Substitutions in a minibinder against a Chengkuizengella dehydratase

The target was the 3-hydroxymyristoyl/3-hydroxydecanoyl-(acyl carrier protein) dehydratase from Chengkuizengella.

Target sequence: MLPQKWPFRFIDHITAYKQREYIRGTYYISQTTSIIKDQIQTFPASFITEGLAQLAVIFITLETKPLEENEVPLLGSIKMESFQDLPWHLEKVKYEISPIKIFDSQAVLYGVASVENKVICKGELSVAKSIR

Starting binder: MKRISYDLYYYDGTVYAHVSERDEDTGREELLIRATYDADGNLRVAYAAKDVSPEKVEEVLEMIKRLAKYFGGLQ

Predicted complex (target, then binder):
């Protein structure tokens, strides 16, 4: 469950979690509104990057102490590579976040997104818990 | 084929964003957009490659704005 409310959700389900190893999720591309589909020719890869960021935030909240009242999970950096052309006929994106290194309130994570078992986006994210 | 690389980081209240394109066949990398999103909500484009369409620039800027909300507690 997402610890904070975001304007757009790019994760439909959390499908697996194994402590200190990974978290996995899925997003059905058909969840994107029809207005967006009509105005752009391809599914923007940036939505996939945002989905990985959302899953990374979830992972750090599960791997570390519960948030204090005044703590929020934040990104420190994102470095991601993606393919440029993602056609709308793609059905489901699968995400995986795994740890490179976890500290008490920070983590460096690796993210991968795939469609039909082909990697379409991958890279590193850093996340931290910080006082609001 | 071609890959788009998004390199965003947060420093001292500002999100810095570098977007580049990497040609898998040659290994060459070309900067497409360099932008900043500061703590006051100002989104500034420091560089945009000549052949990048206005639609692509707008897409990238919207992505930077959406992702910036996850940095620095802007929300």
């Amino acid at each position: 469950m997402l610890p904070q409310k975001w304007p757009f959700r790019f994760i439909d389900h959390i499908t697996a979690y194994k402590q200190r190893e990974y978290i996995r999720g899925t997003y059905y591309i058909s969840q994107t509104t029809s207005i967006i589909k009509d105005q752009i020719q391809t599914f923007p890869a940036s939505f996939i990057t945002e989905g990985l960021a959302q899953l990374a935030v979830i992972f750090i909240t599960l791997e570390t102490k519960p948030l204090e009242e005044n703590e929020v999970p934040l990104l420190g950096s994102i470095k991601m590579e993606s393919f440029q052309d993602l056609p709308w006929h793609l059905e489901k994106v699968k995400y995986e976040i795994s740890p490179i290194k976890i500290f008490d309130s920070q983590a460096v994570l690796y993210g991968v997104a795939s469609v039909e078992n082909k990697v379409i986006c991958k890279g590193e994210l850093s996340v931290a818990k910080s006082i609001r | 084929m071609k890959r788009i690389s998004y390199d965003l980081y947060y420093y001292d209240g500002t999100v810095y964003a570098h977007v580049s394109e990497r040609d898998e066949d040659t290994g060459r990398e070309e900067l497409l957009i360099r932008a900043t999103y500061d703590a006051d909500g100002n989104l500034r484009v420091a560089y945009a490659a000549k052949d990048v369409s206005p639609e692509k620039v707008e897409e990238v800027l919207e992505m930077i704005k959406r992702l910036a909300k996850y940095f620095g507690g802007l929300q």

All structures here were predicted, and every statement about binding was inferred from them rather than measured.

The first mutant changed binder Tyr6 to Phe and Phe71 to Met, and the model suggested greatly enhanced recognition of the target. Phe6, on the first strand, kept its backbone hydrogen bond to target Met80. Met71, on the helix, still packed against target Leu75, Ser77 and Ile78, though no longer Gly76. Binder Tyr70 also gained contact with target Ala53. A flexible methionine may have fitted better, but neither substitution was tested alone. This mutant became the parent.

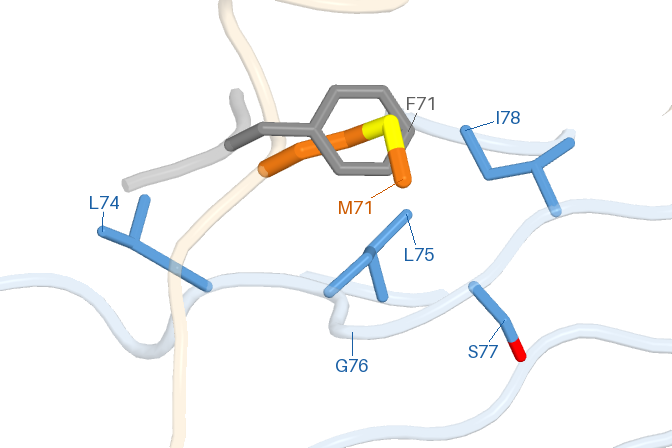
Phe71 to Met beside target Leu75, Ser77 and Ile78, with the old side chain gray, the new one orange and target residues blue. These views use one predicted model apiece and draw its polar contacts as dashes; only those that persist from model to model count as bonds in the text.

Once Ile4 to His and Glu59 to Arg were made, the predicted interaction was badly undermined. His4 kept the backbone bond to target Ser82 but lost isoleucine's packing on target Gln84, and binder Glu21 and Lys56 lost their hydrogen bonds to that glutamine. Arg59 removed a like-charge pairing with target Asp85, which apparently did not compensate. The parent was kept.

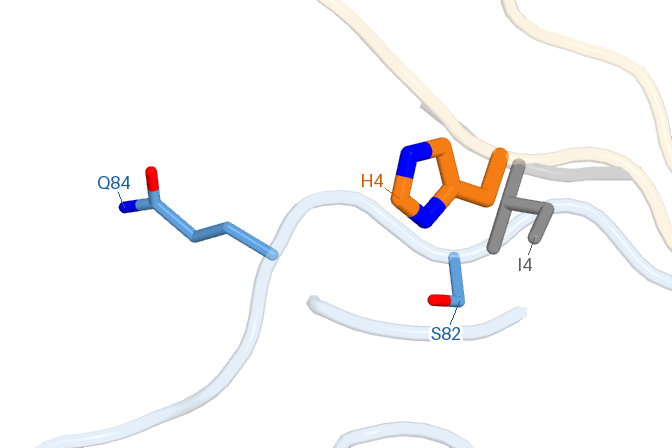
Ile4 to His near target Ser82 and Gln84.

After Leu8 to Glu, Tyr70 to Leu and Gly72 to Met, predicted binding deteriorated sharply, and the mutant was dropped. The model could not place it reliably. In the parent, Leu8 paired backbones with target Ile78, Gly72 did so with target Leu75, and Tyr70 hydrogen-bonded to target Glu50 and Gln54. A charge beside the greasy Ile78 could have been costly, but the cause was not isolated.

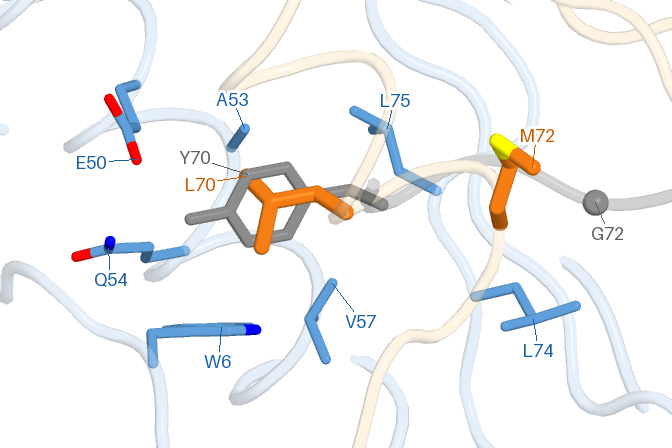
Tyr70 to Leu and Gly72 to Met, with target Glu50, Gln54 and Leu75.

Modelling Ser5 to Gly, Tyr70 to Leu and Gly72 to Ala suggested far poorer binding, so the parent stayed. Again no trustworthy complex emerged. Ser5 had only grazed target Met80 and Glu81, but glycine tends to destabilize strands. Gly72 may also have needed a backbone shape that other residues adopt poorly.

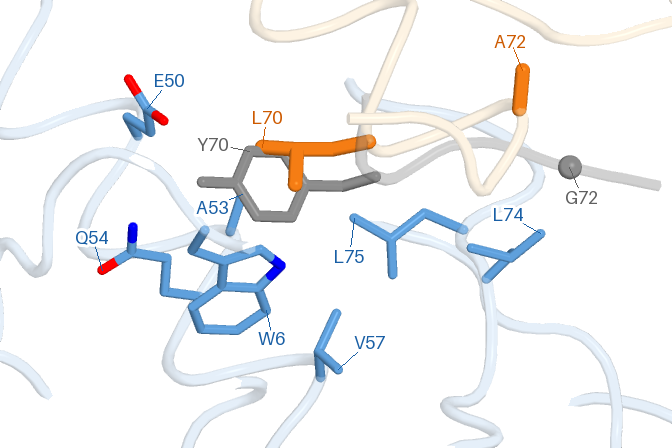
Tyr70 to Leu and Gly72 to Ala, laid onto the parent's pose near target Glu50, Gln54 and Leu75.

The model suggested that Glu21 to Gln with Met71 to Trp severely hindered recognition. Gln21, on the second strand, lost the hydrogen bond to target Gln84. Trp71 added one to the backbone of target Leu75, but binder Leu67 came off target Ile78 and Tyr70 lost its bond to target Glu50. The bulky ring may have displaced its helix neighbours. Neither substitution was kept.

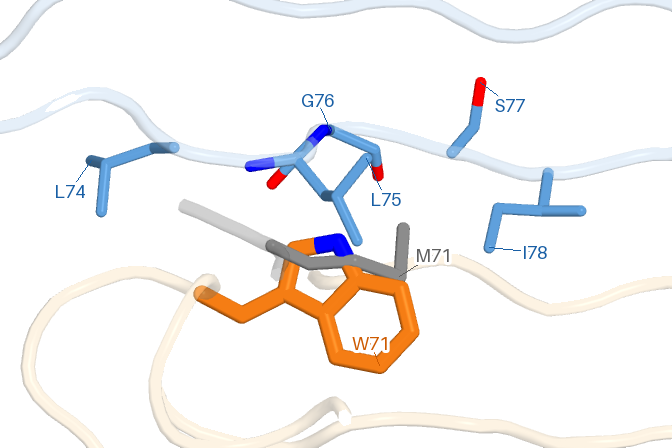
Met71 to Trp against target Leu75, Gly76 and Ile78.

With Lys2 to Leu, Leu67 to Val and Tyr70 to Ile in place, the computed interaction was much weaker. The binder docked differently. Position 67 left target Thr49 and Ile78 for Ile58 and Leu62, position 70 moved to target Val57, Ile58 and Thr61, and Leu2 made no lasting contact. Beta-branched residues suit helices poorly, which may have contributed. The parent remained.

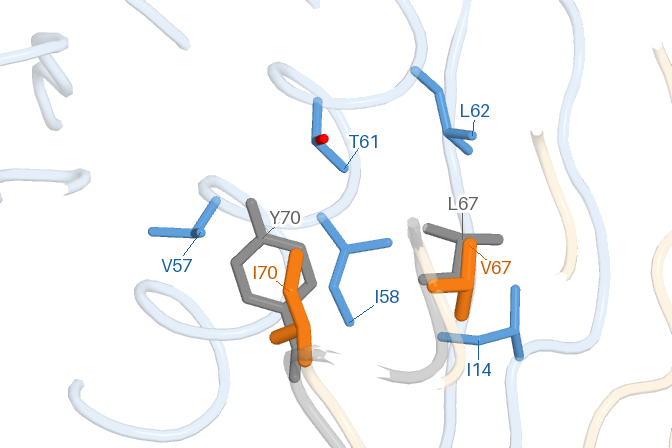
Tyr70 to Ile and Leu67 to Val near target Val57, Ile58, Thr61 and Leu62, with the parent laid onto the new pose.

Predicted binding after Arg3 to Tyr, Glu21 to Gln and Leu67 to Phe fell steeply, and this mutant was discarded. The parent's Arg3 had formed a salt bridge with target Glu81, Glu21 had bonded to target Gln84, and Leu67 had rested on target Thr49 and Ile78. The mutant's placement was too uncertain to show which change mattered.

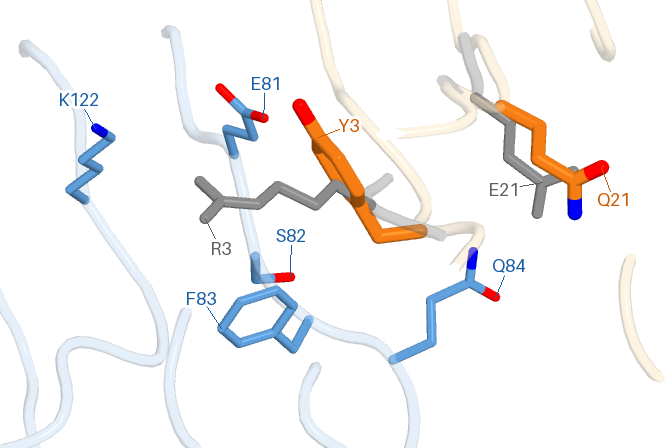
Arg3 to Tyr and Glu21 to Gln, laid onto the parent's pose beside target Glu81, Phe83 and Gln84.

Modelling Met1 to Gln, Arg3 to Met and Tyr70 to Leu pointed to much poorer binding, leaving the parent in place. Met1 and Arg3 had both leaned on target Phe83, while Tyr70 had covered target Trp6, Ala53 and their surroundings. Altering both ends of the interface together may have been too much, but there was no dependable structure to check.

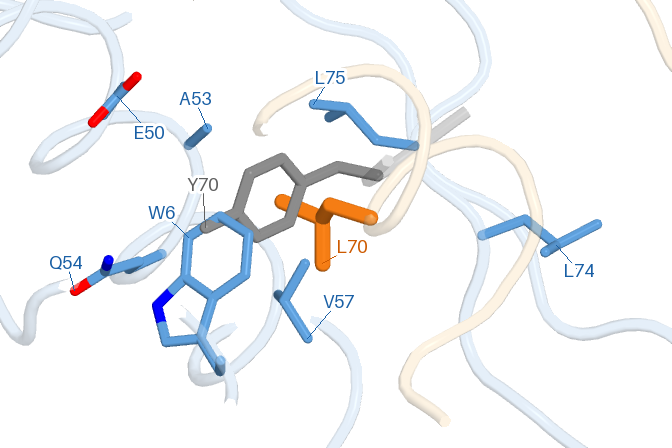
Tyr70 to Leu among target Trp6, Glu50, Ala53, Gln54 and Leu75.

According to the model, Leu8 to Tyr with Glu24 to Leu greatly hindered recognition, and the pair was set aside. No convincing docking was found. Removing the loop's Glu24 should have eased repulsion from target Glu81, so I would suspect the large ring at position 8, next to target Ile78, though that was not tested alone.

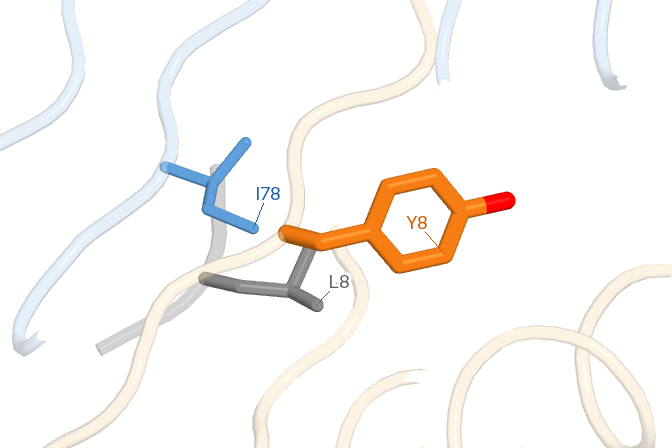
Leu8 to Tyr, laid onto the parent's pose next to target Ile78.

Once Met63 to Phe, Leu67 to Met and Tyr70 to Leu were made, the predicted interaction was strengthened. Met63 had packed only on target Ser46, whereas Phe63 also covered Thr49 and Glu50. Met67 kept target Ile78 and traded Thr49 for Glu50 and Ala53. Leu70 gave up tyrosine's side-chain hydrogen bonds but kept target Ala53 and the backbone bond to Leu75. Binder Phe6 also settled onto target Ala45, Ser46 and Thr49.

Leu70 had appeared in three losing mutants, so its effect evidently depended on its company. Here, broader nonpolar packing along the target helix probably made up for the lost bonds. This mutant became the parent.

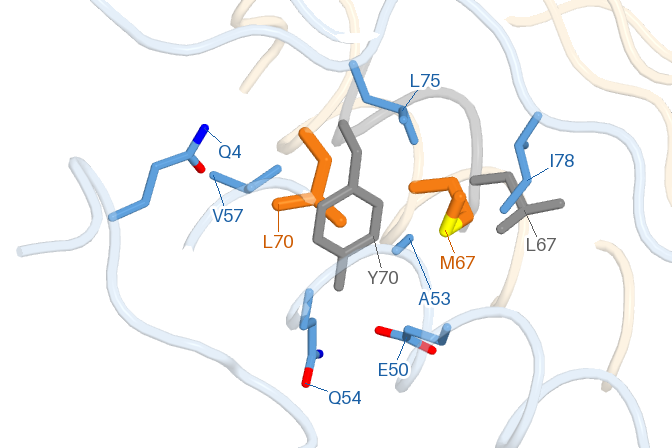
Tyr70 to Leu and Leu67 to Met, with target Glu50, Ala53, Leu75 and Ile78.

After Ser5 to Asp and Tyr10 to Glu, predicted binding deteriorated greatly. Asp5 put a negative charge near target Glu81, while Glu10 kept the backbone bond to target Gly76. Binder Leu70 lost target Ala53. Charge repulsion was a plausible cause, and new salt bridges from binder Asp7 to target Lys79 and binder Lys56 to target Asp85 did not rescue it. The parent was retained.

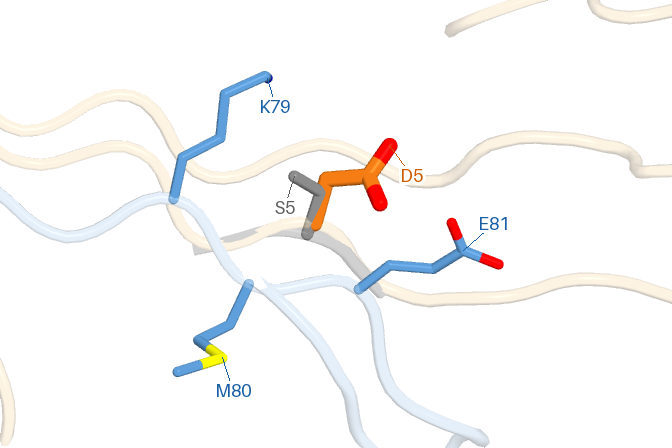
Ser5 to Asp beside target Lys79, Met80 and Glu81.

Modelling Phe63 to Arg, Lys69 to Arg and Leu70 to Val suggested far poorer binding. The binder took up a different position, with Arg63 merely brushing target Gln19 and Val70 lying on target Leu2 and Leu62. Position 69 had no stable contact before or after. Losing the ring on the target helix was one likely cause. The mutant was not kept.

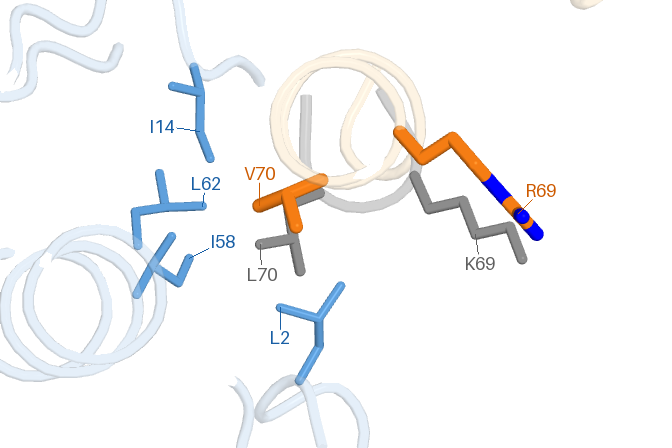
Leu70 to Val and Lys69 to Arg near target Leu2, Ile58 and Leu62, with the parent laid onto the new pose.

The model suggested that Leu8 to Met, Tyr10 to Asn and Gly73 to Pro left recognition about the same. Met8 reproduced leucine's packing and backbone bond with target Ile78, and Asn10 kept the backbone bond to target Gly76, so the ring there seemed dispensable. Pro73 lost only a faint touch on target Leu74. The parent was unchanged.

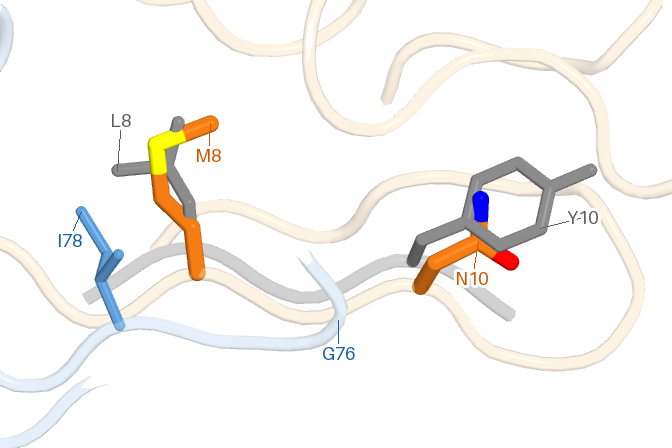
Leu8 to Met and Tyr10 to Asn alongside target Gly76 and Ile78.

With Arg3 to Leu, Tyr9 to His and Gln75 to Asn, the computed interaction was strengthened, and this became the parent. Leu3 packed on target Glu81, Ser82 and Phe83 as arginine had, His9 stayed on target Ser77, and position 75 still made no lasting contact. The backbone of binder Lys2 gained a hydrogen bond to target Gln84. Leucine may have suited the neighbouring aromatic ring, but such similar contacts explained little.

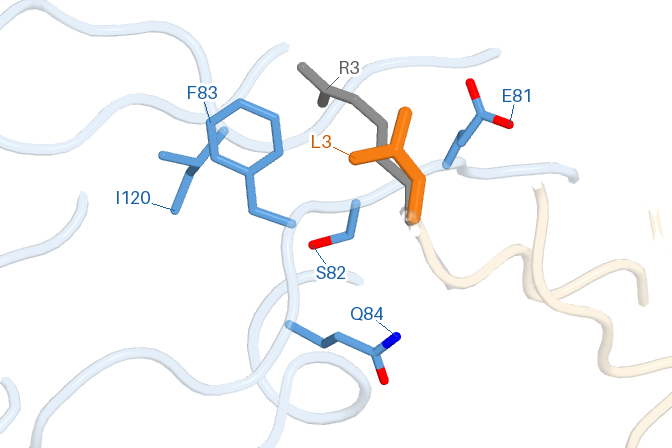
Arg3 to Leu against target Glu81, Ser82 and Phe83.

Predicted binding after Phe6 to Leu, Phe63 to Ser and Met67 to Val dropped sharply. All three side chains shrank, and the binder shifted. Leu6 kept its backbone bond but lost target Ala45, Ser46 and Thr49. Ser63 packed only on target Phe43, and Val67 only on target Thr49. The smaller residues apparently could not cover the target helix, and the parent stayed.

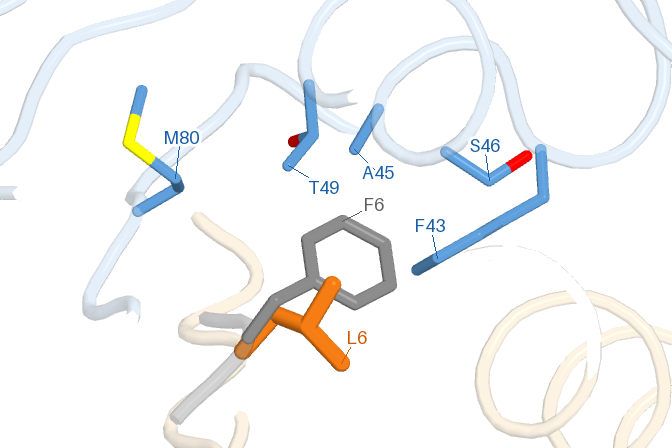
Phe6 to Leu near target Ala45, Ser46, Thr49 and Met80.

Modelling Ile4 to His and Phe6 to Tyr indicated much poorer binding, so both were dropped. Tyr6 kept the ring's packing and added a hydrogen bond to the backbone of target Ser46. His4 lost its packing on target Ser82, and binder Lys2 lost its bond to target Gln84. Both His4 mutants thus lost contacts at Gln84, which cast suspicion on histidine, although burying the tyrosine hydroxyl may also have cost something.

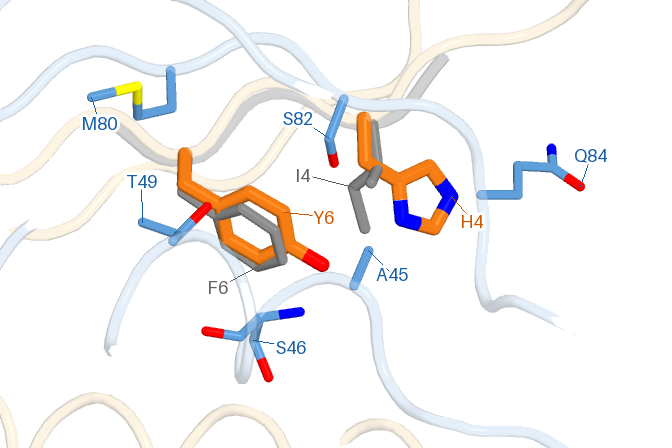
Phe6 to Tyr and Ile4 to His, with target Ala45, Ser46, Thr49, Ser82 and Gln84.

The model suggested that Glu55 to Ala, Glu58 to Ala and Glu62 to Gly had little effect on recognition. The first two glutamates had packed on target Leu2 and the third on target Trp6. All these contacts vanished, suggesting that they contributed little, though binder Lys56 gained a hydrogen bond to target Gln84. The parent was kept.

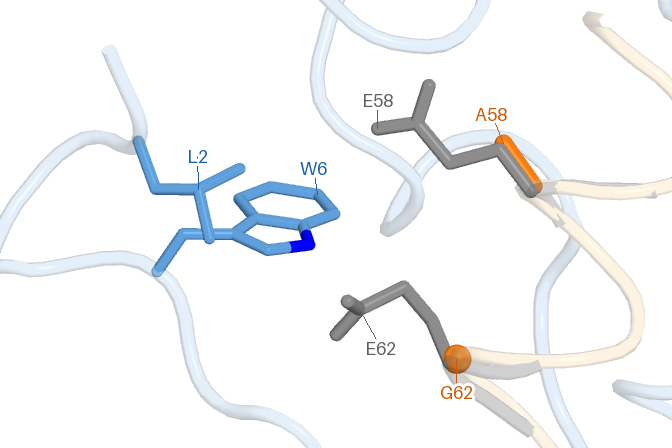
Glu58 to Ala and Glu62 to Gly beside target Leu2 and Trp6.

The best design overall was that parent, carrying Leu3, Phe6, His9, Phe63, Met67, Leu70, Met71 and Asn75. It was predicted to bind far better than the start, with a confidently modelled interface.

Final binder: MKLISFDLHYYDGTVYAHVSERDEDTGREELLIRATYDADGNLRVAYAAKDVSPEKVEEVLEFIKRMAKLMGGLN

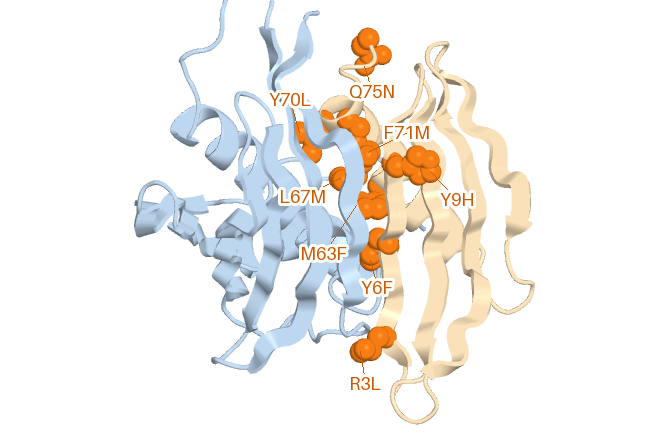
The whole final complex, with the target pale blue, the binder pale orange and the side chains that differ from the start as orange spheres.

The predictions favored a binder strand whose positions 4, 6, 8 and 10 paired backbones with target Ser82, Met80, Ile78 and Gly76. On that strand they favored Leu3 against target Phe83, Ile4, a phenylalanine at 6 and leucine or methionine at 8, while position 10 tolerated asparagine. On the binder helix they favored Phe63, Met67, Leu70 and Met71, spreading nonpolar side chains over target Ser46, Thr49, Glu50, Ala53, Leu75 and Ile78. Arg66 formed a salt bridge with target Glu50 but was never varied.

The models argued against shrinking binder positions 6, 63 and 67 together, beta-branched residues at 67 or 70, tyrosine or glutamate at 8, tryptophan at 71, histidine at 4, an acid at 5, and replacing Glu21 or Gly72. Every substitution was made alongside others, so these preferences were inferred from combinations.